# Mutating a minibinder against a bacterial DUF3303 family protein

Target, a DUF3303 family protein: MLFMTIYTYEPKDREAVIKRRAEKGTMAPPGMKIVGEWSALTGGRVFRLVEVDDPRVMLGASAAWADLGKIESVLVMETEEVMKLFASR

Starting binder, 65 residues: MSELQKLRLALAQVAVVNASQDYLARKGPSEFPKTYAAMSEAFDKIDNGNDDLEELVAVVRRALS

Modelled complex:
């Protein structure tokens, strides 16, 4: 399963978020592959494209960051695969 | 199981995960074991074919009340 995760933090917490990322890395739990990670240049958001077999792993990943912000997880699929699903009707 | 039913169950899983993540953001990481247990209870219902998003989110909320 492929998720786009959106981590949102308040501006007052940016320094702490950056420091933790620098000191502890991604903290990705077992069973999660980080395909890509991007920081928004405006606002306090970090985007990760992650792949997991068991979506419960997502909670383990968010526990490492939950004190400094909120994670939203969006199930995603490549647009070409979405197009195939609708074409099969 | 149809491809549409597979998608409905996956969306139910996502709703449960997001509700659990919201709870941790409010309460902090010390609540992880309790939150994971509540999420797993809701996932067991999904595994049995429940795709009612409001009911599944309510399972998480009641377990964490």
């Amino acid at each position: 399963m492929l998720f786009m995760t959106i981590y949102t933090y308040e501006p007052k917490d940016r320094e702490a978020v950056i420091k933790r990322r620098a000191e502890k890395g991604t903290m990705a739990p077992p069973g999660m592959k980080i395909v890509g990670e991007w920081s928004a240049l405006t606002g306090g958001r970090v985007f990760r494209l992650v792949e997991v077999d068991d979506p419960r792993v997502m909670l383990g990943a968010s526990a490492a960051w939950a004190d400094l912000g909120k994670i939203e997880s969006v199930l995603v699929m490549e647009t070409e695969e979405v197009m195939k699903l609708f074409a099969s009707r | 199981m149809s491809e549409l039913q597979k998608l409905r169950l996956a969306l139910a899983q996502v709703a449960v995960v997001n509700a659990s993540q919201d709870y941790l953001a409010r309460k902090g990481p010390s609540e992880f074991p309790k939150t994971y247990a509540a999420m797993s209870e809701a996932f067991d219902k999904i595994d049995n074919g429940n795709d009612d998003l409001e009911e599944l989110v309510a399972v998480v909320r009641r377990a964490l009340s």

The site on the target combined a helical face (P55, R56, M58, L59, G60, S62, A63) with strand residues (M1, F3, K70 to L75). The binder's first helix lay across both, while its second covered the helical face. All structures and binding outcomes here were computed by a model, and none was measured experimentally.

## 1. N18I+Q21R

By the model, N18I+Q21R was far less likely to bind than the starting design. In the first helix, N18 had hydrogen-bonded to the backbone of target S73, while Q21 bonded to S73 and touched target S62. Isoleucine's side chain cannot hydrogen-bond, and arginine adds length and charge. The model could not place this binder reliably, so neither mutation could be singled out.

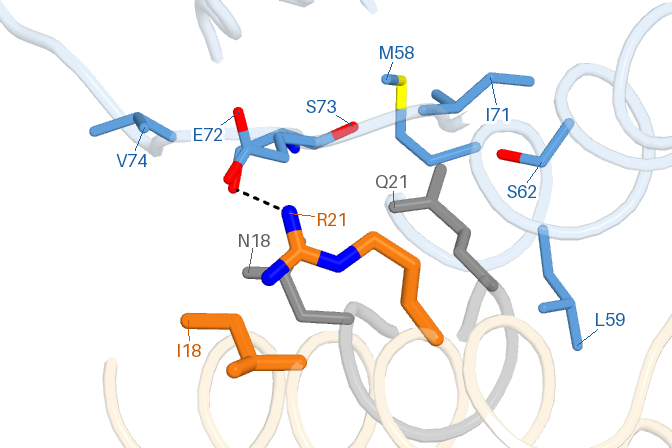
N18I and Q21R near target M58, S62 and S73, with old side chains gray, new ones orange and target residues blue. These views use one predicted model apiece and draw its polar contacts as dashes; the description keeps to bonds found in a majority of the models.

## 2. V14N+F32Y

V14N+F32Y was predicted to be helpful and became the running best. N14 retained valine's contacts with target F3 and L75, and Y32, in the second helix, still covered target L59, G60 and A63. Elsewhere, binder L11 reached target L75 and binder D47 formed a salt bridge with target R56. Both mutations added polarity without sacrificing packing, but their contributions could not be separated.

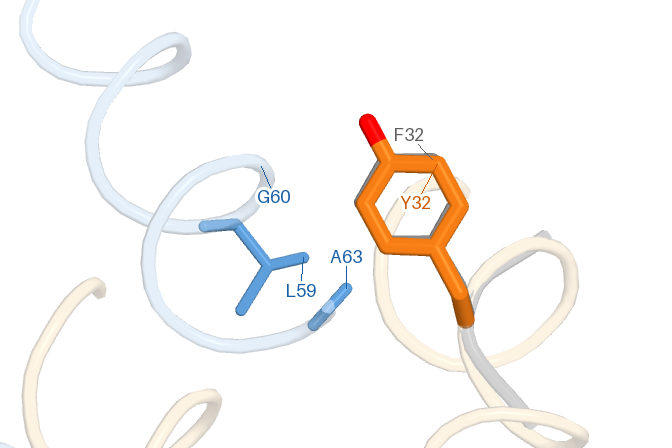
F32Y beside target L59, G60 and A63.

## 3. D22E

D22E was predicted to be harmless but no improvement, and was not kept. D22 had formed a salt bridge with target K70, whereas the longer glutamate found no stable partner. That bridge apparently contributed little.

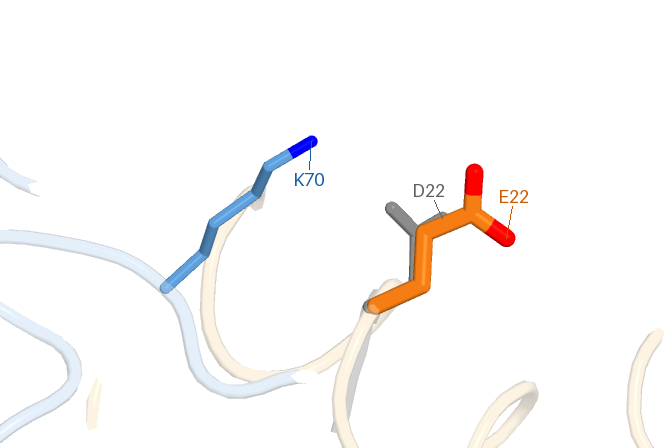
D22E and target K70.

## 4. P29K+T35W

The model rated P29K+T35W as very harmful. In the second helix, P29 had rested against target D67 and T35 against target L59. The mutant had no dependable placement. Tryptophan may have crowded L59, or losing proline may have disturbed the start of the helix.

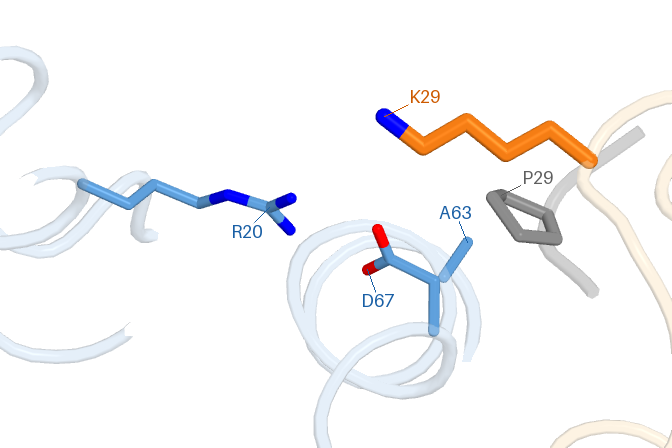
P29K near target R20, A63 and D67.

## 5. N14E+D22S

With N14E+D22S, the binder was less likely to bind, by the model. E14 still touched target L75 and hydrogen-bonded to its backbone, but no longer met target F3. S22 gave up the bridge to target K70, and binder L11 left L75. Since losing that bridge had been tolerated in design 3, a charge beside the hydrophobic F3 and L75 was the likelier cause.

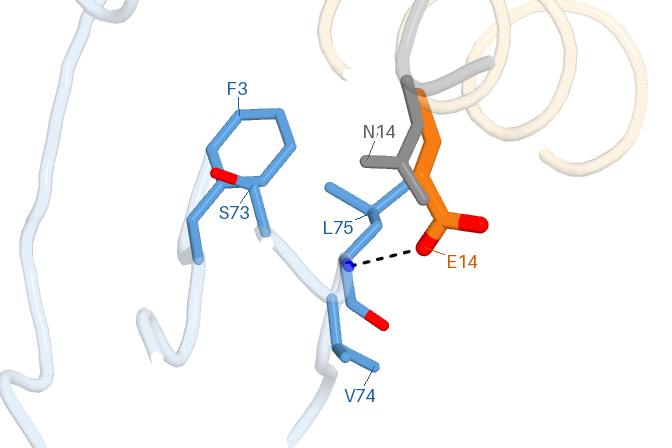
N14E with target F3, S73, V74 and L75.

## 6. L4I+F43L

The prediction for L4I+F43L was harmful. Near the binder's N-terminus, I4 lost leucine's contact with target L85. In the second helix, L43 still met target P55 and R56, though leucine offers less surface than an aromatic ring. Either change could have outweighed a new hydrogen bond from binder S40 to R56.

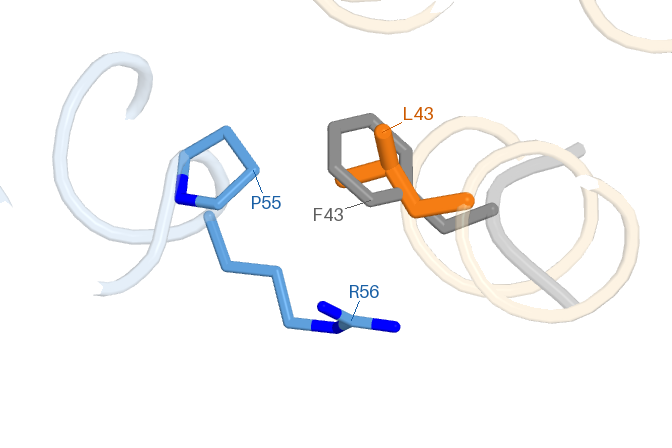
F43L against target P55 and R56.

## 7. V17A+N18R

V17A+N18R left the binder much less likely to bind, according to the model. V17 had sat against target P55 and M58, and N18 had bonded to the backbone of target S73. No trustworthy complex emerged. Alanine may have left a hydrophobic gap, and arginine may have been too long to reproduce the backbone bond.

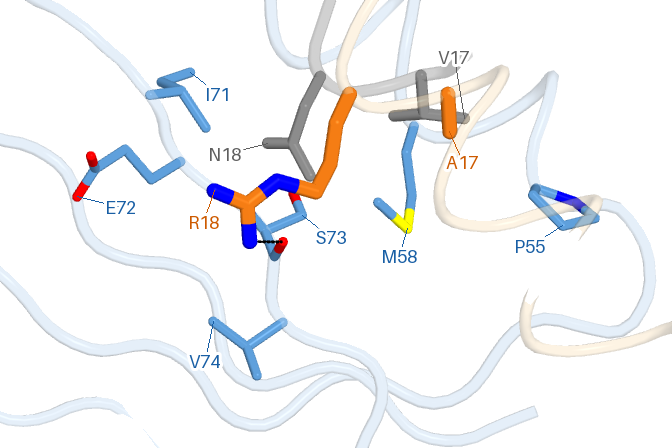
V17A and N18R near target P55, M58 and S73.

## 8. L11D+Q13W

L11D+Q13W was predicted to be harmful. Aspartate abandoned leucine's contact with target L75, and W13 lay against target M1, whereas Q13 had touched target P55. Binder N14 gained a bond to the target S73 backbone but lost target F3, and binder V17 lost P55. The first helix appeared to have shifted at the expense of its hydrophobic contacts.

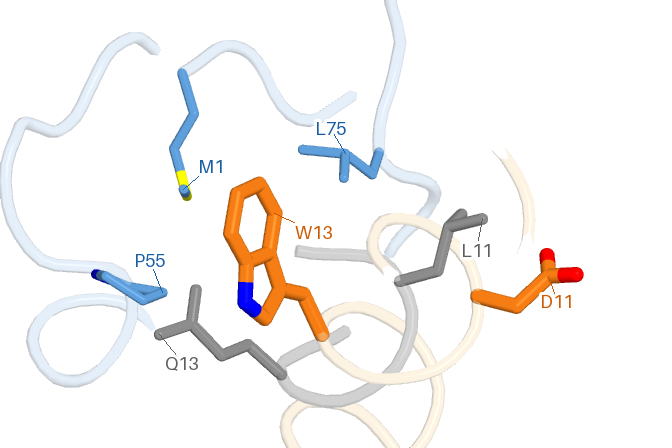
L11D and Q13W with target M1, P55 and L75.

## 9. N14S+Q21W

By the model, N14S+Q21W was strongly harmful. S14 still touched target F3 and L75. Q21 had hydrogen-bonded to target S62 and S73, while W21 spread across target T5, M58, L59, S62 and I71 to S73 and bonded to the M58 backbone. Binder D22 and A25 both lost target K70. The broad new contacts did not explain the outcome; tryptophan may have been too bulky, or serine too short.

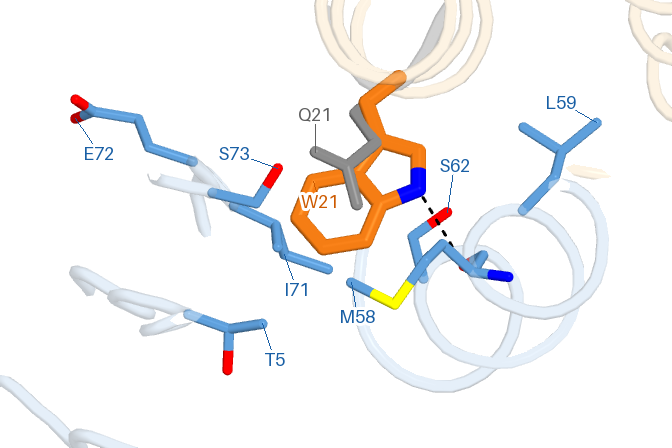
Q21W among target T5, M58, L59, S62 and I71 to S73.

## 10. Q21F

Q21F made the binder more likely to bind, by the model, and was carried forward. Phenylalanine traded glutamine's hydrogen bonds for packing against target M58, L59, S62, I71 and E72. Binder N14 now hydrogen-bonded to target S73, including its backbone, while the bridge to target K70 disappeared. This single mutation suggested that the partly hydrophobic space between the target's helix and strand suited a phenyl ring better than an amide.

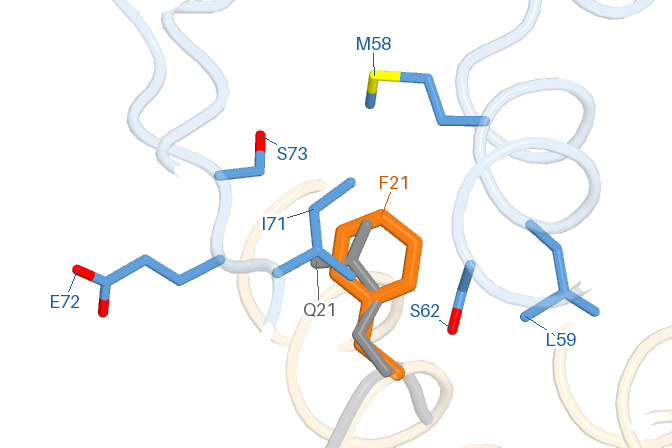
Q21F among target M58, L59, S62 and I71 to S73.

## 11. M39R

M39R alone was predicted to be severely harmful. In the second helix, methionine had lain against target R56 and L59; with arginine, the model found no convincing arrangement. A positive charge beside R56 and the hydrophobic L59 plausibly brought both repulsion and a cost of burial.

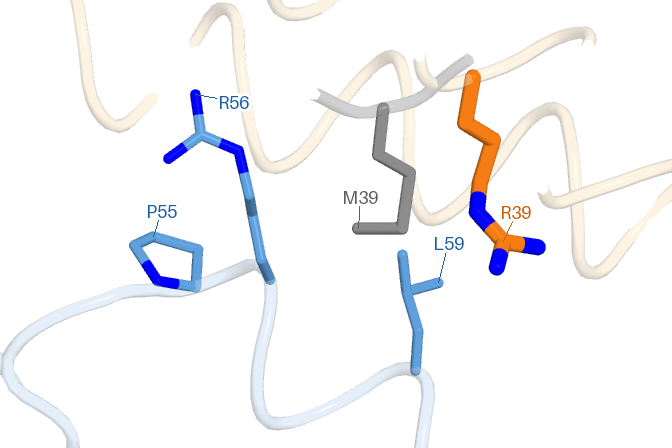
M39R near target P55, R56 and L59.

## 12. L24I+V59M

The model judged L24I+V59M helpful, making it the running best. L24 had touched target L59, S62 and A63, but I24 touched only S62. Binder position 59, in the third helix, had no lasting target contact as either valine or methionine. Binder Y32 gained contact with target G60, and binder D22 regained target K70. The contacts did not clearly explain the improvement, which might have come from packing within the binder.

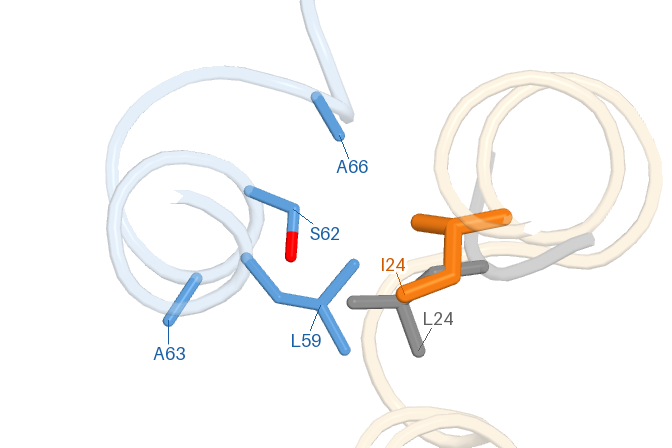
L24I near target L59, S62, A63 and A66.

## 13. A10V

A10V left the binder about as likely to bind, by the model, and was not retained. In the first helix, alanine had touched target L75; valine also reached target M1 and F3. Binder N14 lost L75, however, so the extra packing may simply have replaced a neighbor's.

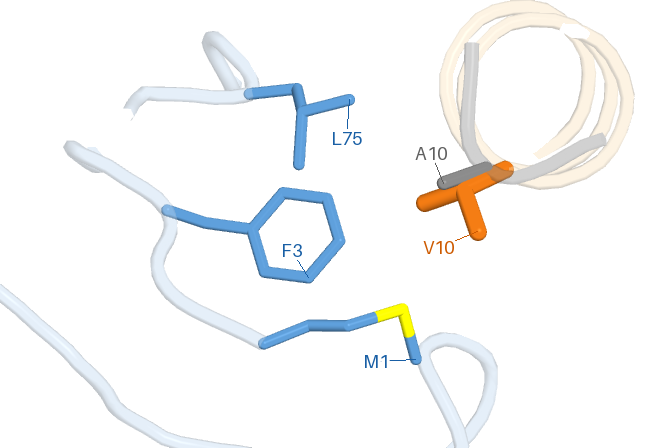
A10V with target M1, F3 and L75.

## 14. N14R+S40Q

A large drop in the predicted likelihood of binding followed N14R+S40Q. R14 kept target F3 and the backbone bond to target S73, but lost target L75 and asparagine's other S73 contacts. Q40 preserved serine's hydrogen bond to target R56, while binder V17 lost target M58. The losses pointed toward the long, charged R14, although it was not tested alone.

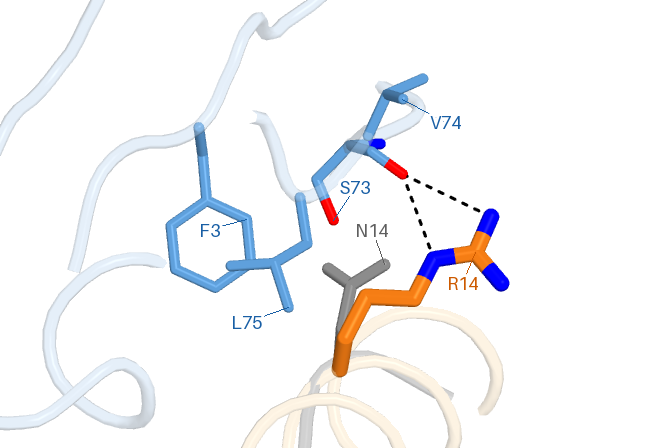
N14R with target F3, S73, V74 and L75.

## 15. N18V+Y32V

N18V+Y32V was far less likely to bind in the model. V18 only grazed target S73, without asparagine's backbone bond. V32 brushed target L59 and A63, where tyrosine had covered L59 and G60. Binder L11, Q13 and N14 also lost contacts, suggesting that the interface had loosened beyond the mutated positions.

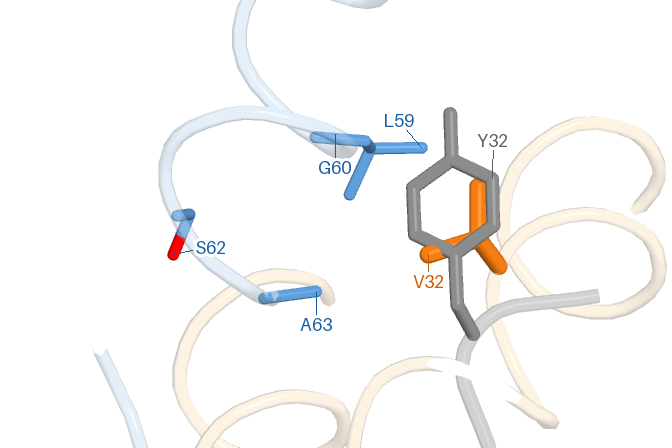
Y32V near target L59, G60, S62 and A63.

## 16. N18I+S20M

The model found N18I+S20M highly harmful. Isoleucine again removed the amide that bonded to the target S73 backbone, and methionine replaced a serine in only faint contact with target L59. The binder's position became uncertain. Every N18 replacement so far had fared very poorly, implicating that bond, though each had come with a second mutation.

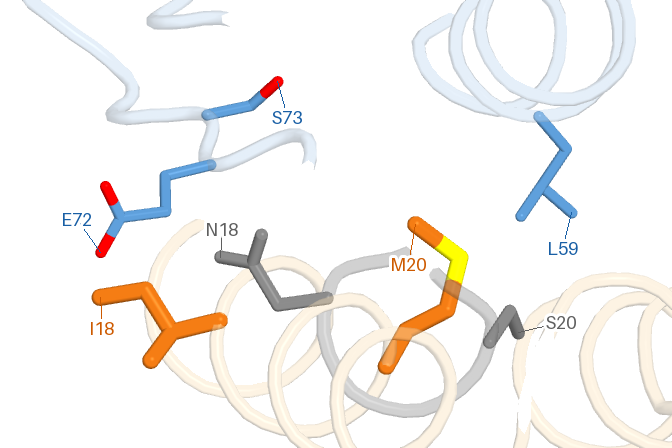
N18I and S20M near target L59, E72 and S73.

## 17. F21V+Y32L

F21V+Y32L came out as harmless in the prediction, with no gain, and was not kept. V21 retained target L59 and S62 but lost the ring's reach to target M58 and I71. L32 held L59 and exchanged target G60 for A63, while binder N18 gained a hydrogen bond to target S73. Aromatic rings were apparently dispensable here when both replacements stayed hydrophobic.

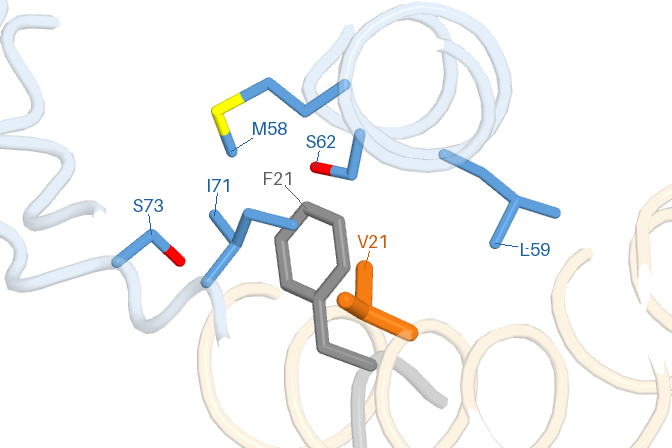
F21V with target M58, L59, S62, I71 and S73.

## 18. F21K

F21K made the binder less likely to bind, by the model. Lysine still lay along target M58 and L59 and hydrogen-bonded to target S73, but lost target S62 and I71. The new bond apparently could not compensate for reduced packing and a charge in partly hydrophobic surroundings.

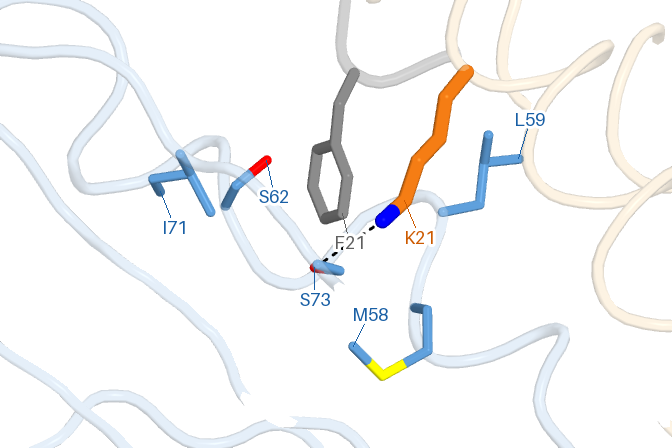
F21K with target M58, L59, S62, I71 and S73.

## The final design and what the target wants

The best overall was design 12, carrying V14N+Q21F+L24I+F32Y+V59M. By the model, it was far more likely to bind than the starting design, and its interface was predicted with confidence.

Final binder: MSELQKLRLALAQNAVVNASFDYIARKGPSEYPKTYAAMSEAFDKIDNGNDDLEELVAMVRRALS

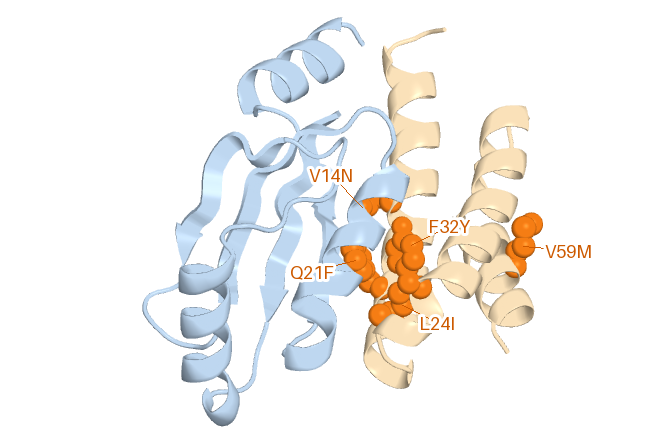
The final complex, with the target pale blue, the binder pale orange and side chains that differ from the start as orange spheres.

Along the target's strand, the predictions favored compact, neutral hydrogen-bonding side chains: binder N18 at the S73 backbone, and N14 at S73 beside F3 and L75. The evidence for both came from paired mutations. Between helix and strand, binder position 21 favored phenylalanine, with valine tolerated alongside Y32L.

On the target's helical face, the predictions favored largely hydrophobic cover. Binder V17 met P55 and M58, F43 met P55 and R56, and Y32, T35, Y36 and M39 surrounded L59. Binder L11 added packing against target L75.

The clearest things to avoid, by the model, were positive charges at binder positions 21 and 39. Paired mutations also argued against replacing N18, charging positions 11 or 14, and placing tryptophan at 13, 21 or 35. The salt bridge to target K70 appeared optional, and extra contacts alone did not ensure a better prediction.